Q: The target is Polymerase beta nucleotidyltransferase domain-containing protein.

Target sequence: MAIDLGGGSSQYLQEELERISGIIIKNCRPEKIILFGSLAGGRAKEYSDLDLVVVMKTDMRFMDRLLFLARLTKPQVGVDFLVYTPEEFRQMMEDGNLFLKEEVVKKGVVLYDSGAAGIHGLA

Starting nanobody, numbered sequentially along the chain: QVQLQESGGGLVQAGGSLRLSCAASGYPVSGLVMGWYRQAPGKEREFVAAILRSGYLVYADSVKGRFTISRDNAKNTVYLQMNSLKPEDTAVYYCAALRPLPVPSLYWGQGTQVTVSS

This is the structural model for those sequences.
Amino acid sequence: MAIDLGGGSSQYLQEELERISGIIIKNCRPEKIILFGSLAGGRAKEYSDLDLVVVMKTDMRFMDRLLFLARLTKPQVGVDFLVYTPEEFRQMMEDGNLFLKEEVVKKGVVLYDSGAAGIHGLA
Amino acid sequence: QVQLQESGGGLVQAGGSLRLSCAASGYPVSGLVMGWYRQAPGKEREFVAAILRSGYLVYADSVKGRFTISRDNAKNTVYLQMNSLKPEDTAVYYCAALRPLPVPSLYWGQGTQVTVSS
């Protein structure tokens, strides 16, 4: 998976993003992974945080999901994970959640979508 | 490592307001995902609100528009401003902190009681 986020982002951040995304895809089989925040907008700096929305099935409580992904991926940079179930993501979009609509869907970069291009999850 | 102390709970009439505080020590709140949970008697602990390290805010649907989470990095404290309180908001409110680096860890406060009378 090659991710090019523009000329402002460091090679280090791009490699870390690819590593983290690959682990999540392999181990969690998410429906979507979306990069948002400064890196997604092309304003990234060498020390910028990674901001990821992950849509996946889970019974965990909100903060436990974030902890789980942090422990699974062992990030080498600052990372904000937001993990929603498919049902939660759909409901928030239907309800017109401004953060999700404007910062994540409109401005974000879709890194993975299990259904959008007929792409099967990699195992 | 990270210690959390909630305050500001109490008894309030429906329609009233309270502000909860969560003072953190041992780590800067700017490097943590900070959140609030609540637990009513006989129910599971449920998510209320969170502020990400980047400053993005997340709210449960049941509190959106009535509650506001905020962060004061200088005081190393997170707040939950609760307006238009309802009897169903009655619960023990817990502060939570997620430290993603270097070893991902989740920390909890002891909780503060909020009681909303009808």

A: Every structure and binding outcome here is a prediction, with no measurements behind it.

Q: If S54P goes into the binder, is the complex more or less stable?

A: Less stable, by prediction. In CDR2, S54 hydrogen-bonds to target D80 through both side chain and backbone. Proline has neither a hydroxyl nor a backbone NH and merely rests against D80. Binder R53 also loses its backbone bond to D80, so the missing bonds probably explain the decline.

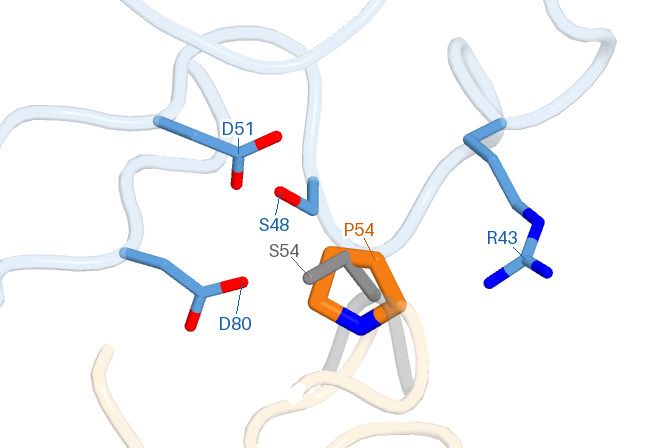
S54P near target D51 and D80, with the old side chain gray, the new one orange and target residues blue. Only one of the repeated predictions is pictured each time, with dashes for its possible hydrogen bonds; a bond that most other predictions lack is treated as absent in the text.

Q: Does L52T weaken or strengthen the association?

A: It is predicted to strengthen it. The CDR2 leucine lies against target D80 and L82. Threonine gives up L82 but keeps touching D80 and adds a hydrogen bond to it. A small polar side chain plausibly suits that carboxylate better than a hydrocarbon does. This candidate becomes the template for further mutations.

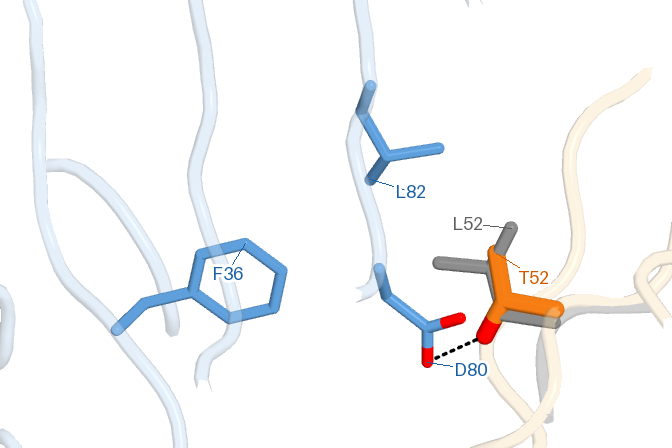
L52T beside target F36, D80 and L82.

Q: What about S54N/L106Y? Worth it?

A: Probably not; binding is predicted to fall. N54 retains serine's hydrogen bonds to target D51 and D80. In CDR3, Y106 keeps leucine's contacts with target M63 and L67 and adds a bond to D64. However, binder P104 loses its backbone bond to target R71. That may contribute, but neither mutation can be singled out.

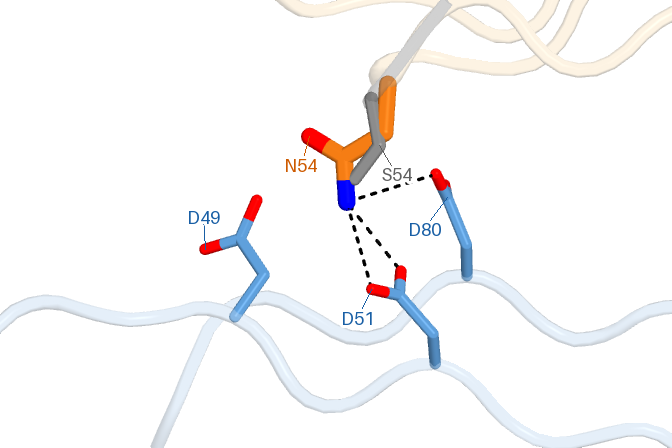
S54N among target D49, D51 and D80.

Q: Would L98Y/P104W compromise the binder's hold?

A: Yes, severely, in the prediction. Both are in CDR3. Y98 keeps leucine's contacts with target L66 and L67 and also reaches A70. P104 sits against target A70 and R71, with a backbone bond to R71; tryptophan leaves R71 for K74 and P75. Binder S54 also loses a bond to target D80. The larger rings may unseat the binder.

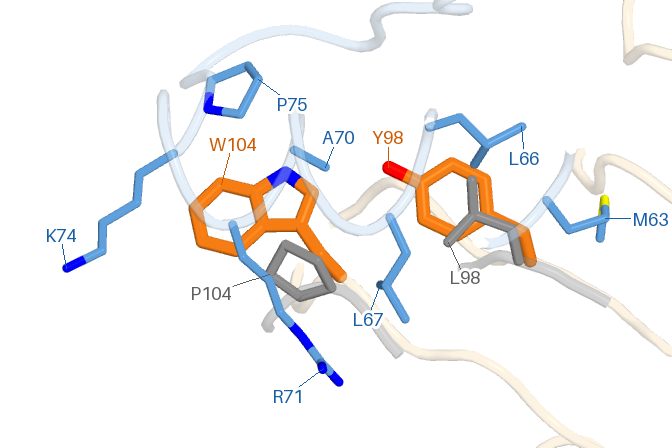
L98Y and P104W with target L66, L67, A70, R71, K74 and P75.

Q: Would G35Y/L101F help or hurt the interaction?

A: It is expected to hurt badly. In the template, G35 of CDR1 only grazes target M63, while L101 of CDR3 meets target P75 and V77. This candidate cannot be placed reliably on the target, so there are no new contacts to interpret. Tyrosine might not fit in glycine's space, but that is conjecture.

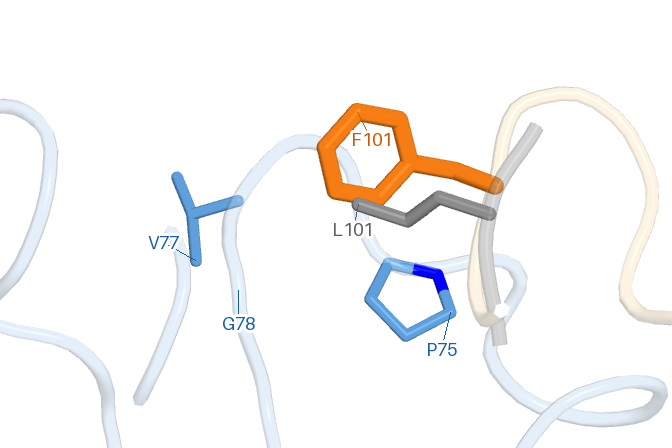
L101F with target P75, V77 and G78.

Q: Would dropping P104W alone from the panel mean missing a better binder?

A: No, drop it; predicted binding declines sharply. Tryptophan touches target A70, P75 and V79, but again forfeits proline's contact and backbone bond with target R71. This mutation is therefore damaging even without L98Y. Proline's compact, rigid ring probably helps shape CDR3 against the target helix.

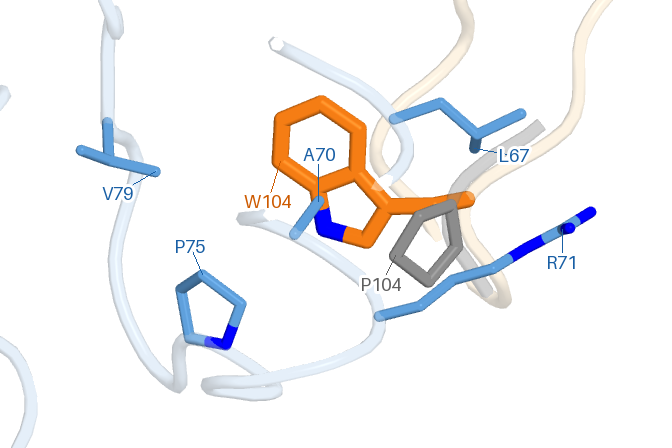
P104W near target A70, R71, P75 and V79.

Q: With A97F/L106E, would the complex be more or less stable?

A: Far less stable, as modelled. CDR3 position 97 hardly reaches target M63 as either alanine or phenylalanine. L106 covers target M63 and L67, whereas glutamate keeps only L67 and brings a negative charge close to target D64. Binder A96 loses M63 as well. Repulsion and lost hydrophobic contact are likely causes, though A97F may contribute.

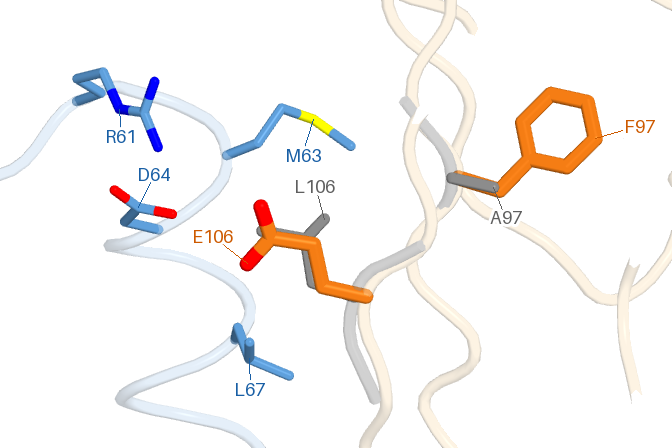
A97F and L106E with target M63, D64 and L67.

Q: Does S54Y/L101T weaken or strengthen the association?

A: It weakens it greatly in the prediction, and no dependable bound arrangement emerges. The template's S54 bonds to target D51 and D80, and its L101 lies against target P75 and V77. Tyrosine could crowd the first site, and threonine offers less hydrophobic surface to the second, but both ideas rest on the old contacts alone.

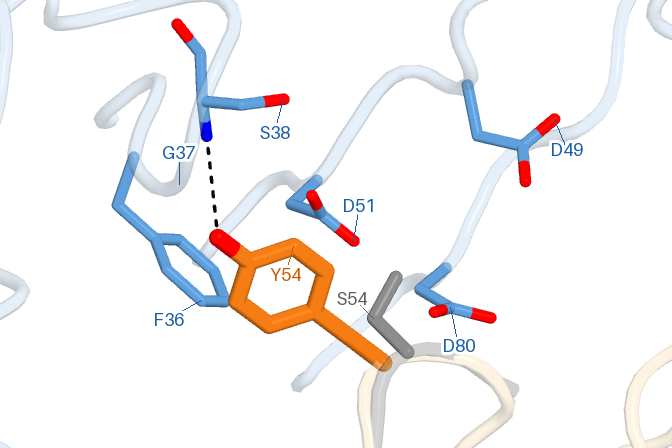
S54Y with target F36, D49, D51 and D80.

Q: Is Y56S/S105R worth making?

A: Not for binding; essentially no change is expected. Y56 in CDR2 touches target F36 and F99, and serine retains only F99. CDR3 position 105 just brushes target L67 and R71 either way. The tyrosine ring seems dispensable, unless other changes offset its loss. The template still carries only L52T.

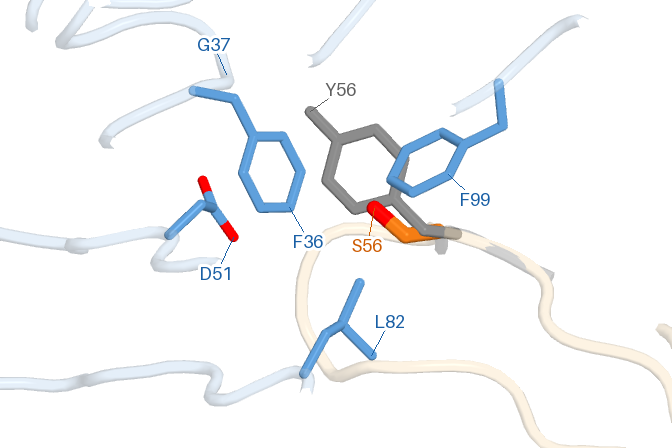
Y56S near target F36, L82 and F99.

Q: Is P100V/L101F likely to compromise the hold on the target?

A: Unlikely; the hold is predicted to tighten. In CDR3, P100 scarcely meets target V79, while valine settles against target A70. F101 keeps leucine's contacts with target P75 and V77 and adds Q76. Fuller coverage of this largely nonpolar patch may explain the gain, and both mutations join the template. This also casts suspicion on G35Y in the earlier G35Y/L101F pair.

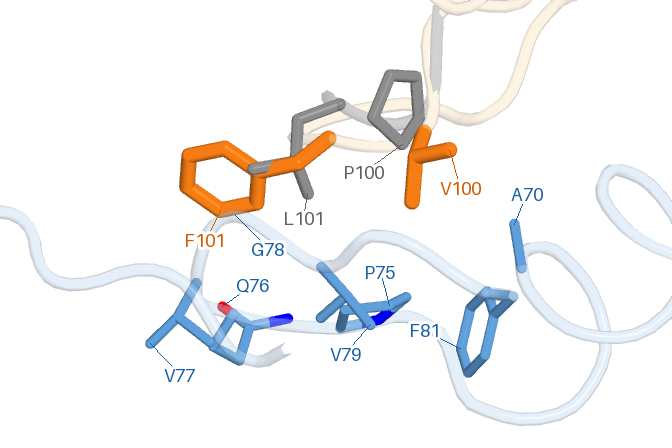
P100V and L101F with target A70, P75, Q76, V77 and V79.

Q: Would G35D/F101L help or hurt?

A: Hurt, and by a large predicted margin. Aspartate presses against target M63, which glycine only skims, and binder A96 loses its contact there. Returning to L101 gives up target Q76. Placing a carboxylate against a hydrophobic methionine is probably costly, although the two effects are not separated.

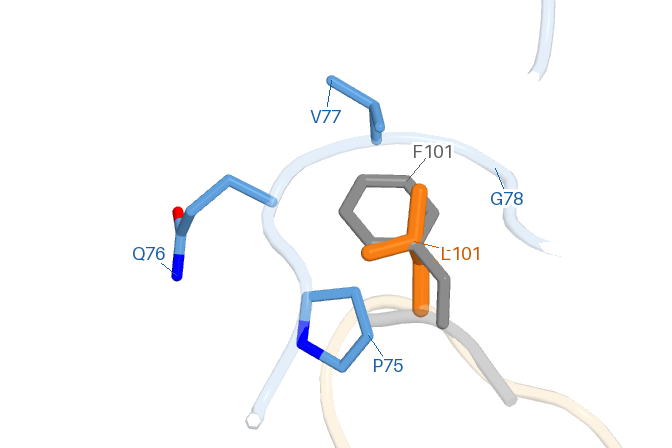
F101L beside target P75, Q76 and V77.

Q: If I leave Y56W/L106Y off the panel, am I missing a better binder?

A: No; computed binding declines. W56 keeps tyrosine's contacts with target F36 and F99 and adds E103. Y106 touches target M63 and L67, where this template's leucine touches only L67. These added contacts do not explain the loss, though both candidates containing L106Y fare worse.

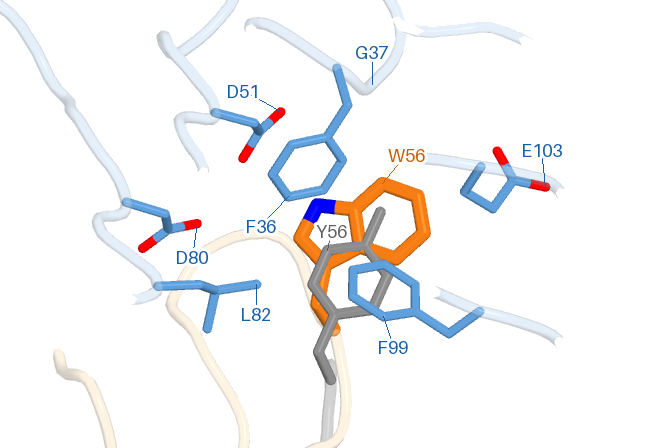
Y56W with target F36, F99 and E103.

Q: If Y56V/S105E goes in, is the complex more or less stable?

A: More stable, according to the prediction, and both mutations enter the template. Valine stays against target F99 but lets go of F36. E105 lies at the fringe of target L67 and R71, hardly more engaged than serine. Its charge might complement R71, but no salt bridge appears, and the contacts leave the gain unexplained.

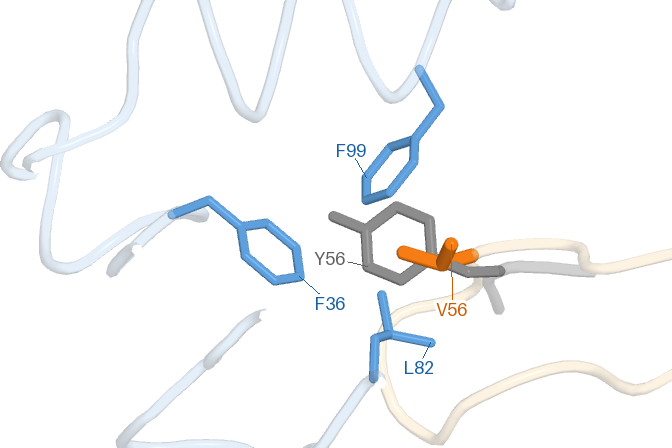
Y56V near target F36, L82 and F99.

Q: Does V100L weaken or strengthen the association?

A: Neither, as far as the prediction shows. Valine touches target A70, and leucine extends to L66, V79 and F81 as well. There seems to be room for a longer hydrophobic side chain, but touching more residues brings no clear benefit. The template keeps V100.

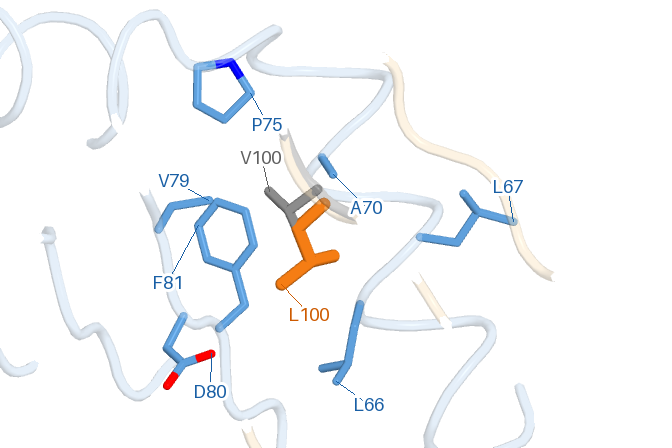
V100L among target L66, A70, V79 and F81.

Q: I'm thinking about R53S/V100D. Worth it?

A: Probably not; binding is predicted to fall. R53 in CDR2 lies along target G78 and D80 and forms a salt bridge with D80, which serine replaces with hydrogen bonds. D100 leaves target A70 and bonds to the backbone of V79. The new bonds may not repay the lost charge pairing and the cost of stripping water from aspartate.

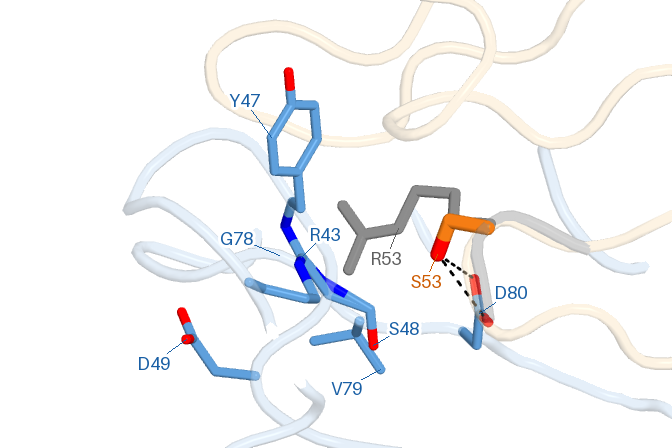
R53S with target D49, G78, V79 and D80.

Q: Would S54D/L106A compromise the hold?

A: Yes, a large loss is expected. D54 keeps the backbone bond to target D80 but loses serine's side-chain bond, and its charge sits near target D49, D51 and D80. A106 loses leucine's contact with target M63 and hardly reaches L67. Repulsion at one site and poorer packing at the other probably add up.

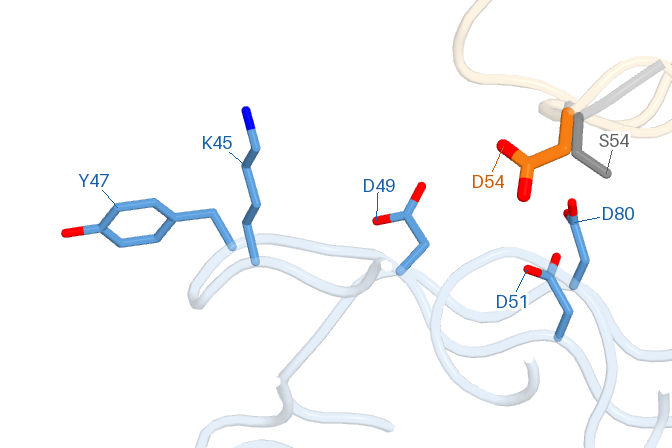
S54D among target D49, D51 and D80.

Q: Would V100I/P104L help or hurt the interaction?

A: Hurt considerably, by prediction. I100 keeps target A70 and adds P75, while L104 keeps target A70 and R71 and adds L67. Elsewhere, binder Y37, A96 and L98 lose contact with target R61, M63 and L67, respectively. Replacing proline may again disturb how CDR3 sits, though V100I could share the blame.

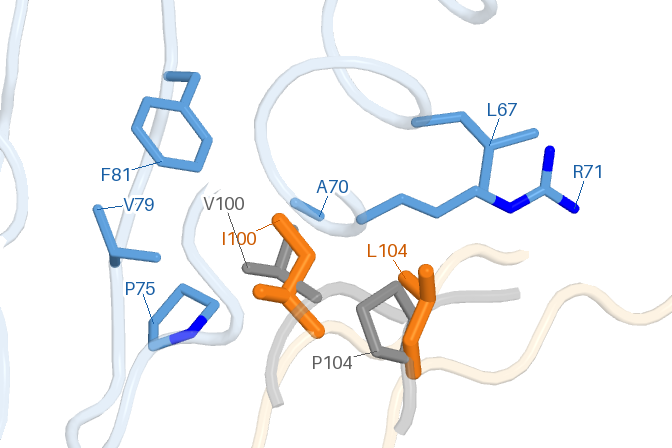
V100I and P104L with target L67, A70, R71 and P75.

Q: Which design comes out best overall?

A: The template carrying L52T/Y56V/P100V/L101F/S105E. It is predicted to bind far better than the starting nanobody, and its interface is modelled with confidence.

Final sequence: QVQLQESGGGLVQAGGSLRLSCAASGYPVSGLVMGWYRQAPGKEREFVAAITRSGVLVYADSVKGRFTISRDNAKNTVYLQMNSLKPEDTAVYYCAALRVFPVPELYWGQGTQVTVSS

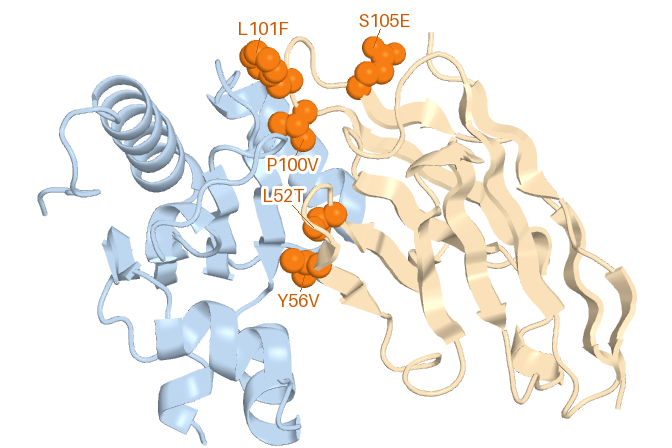
The whole final complex, with the target pale blue, the binder pale orange and side chains that differ from the start as orange spheres.

Q: What does this target want from a binder?

A: At the target's acidic patch of D49, D51 and D80, the predictions favor hydrogen-bond donors and a positive charge in CDR2: a small serine at 54 and arginine at 53. Threonine is preferred to leucine at 52, although its bond to D80 is not evident in the final complex.

Along the target helix from F62 to R71, they favor mostly hydrophobic partners. Binder F47, A50 and V58 meet target F62, and binder V33, Y37, A96 and L106 surround target M63, with Y37 also bonding to its backbone. Binder L98, V100 and P104 cover target L66, L67, A70 and R71. Nearby, the binder's aromatic F101 spans the target loop from P75 to V77, and valine at binder position 56 suffices against target F99 when paired with E105.

The predictions argue most directly against proline at binder position 54 and tryptophan at 104. With less certainty, since the mutations come in pairs, they disfavor replacing binder G35 or L106, putting leucine at 104, adding bulk at 54, or placing acidic residues at 54 or 100. Matching charge and preserving the fit of CDR3 appear to matter more than simply adding contacts.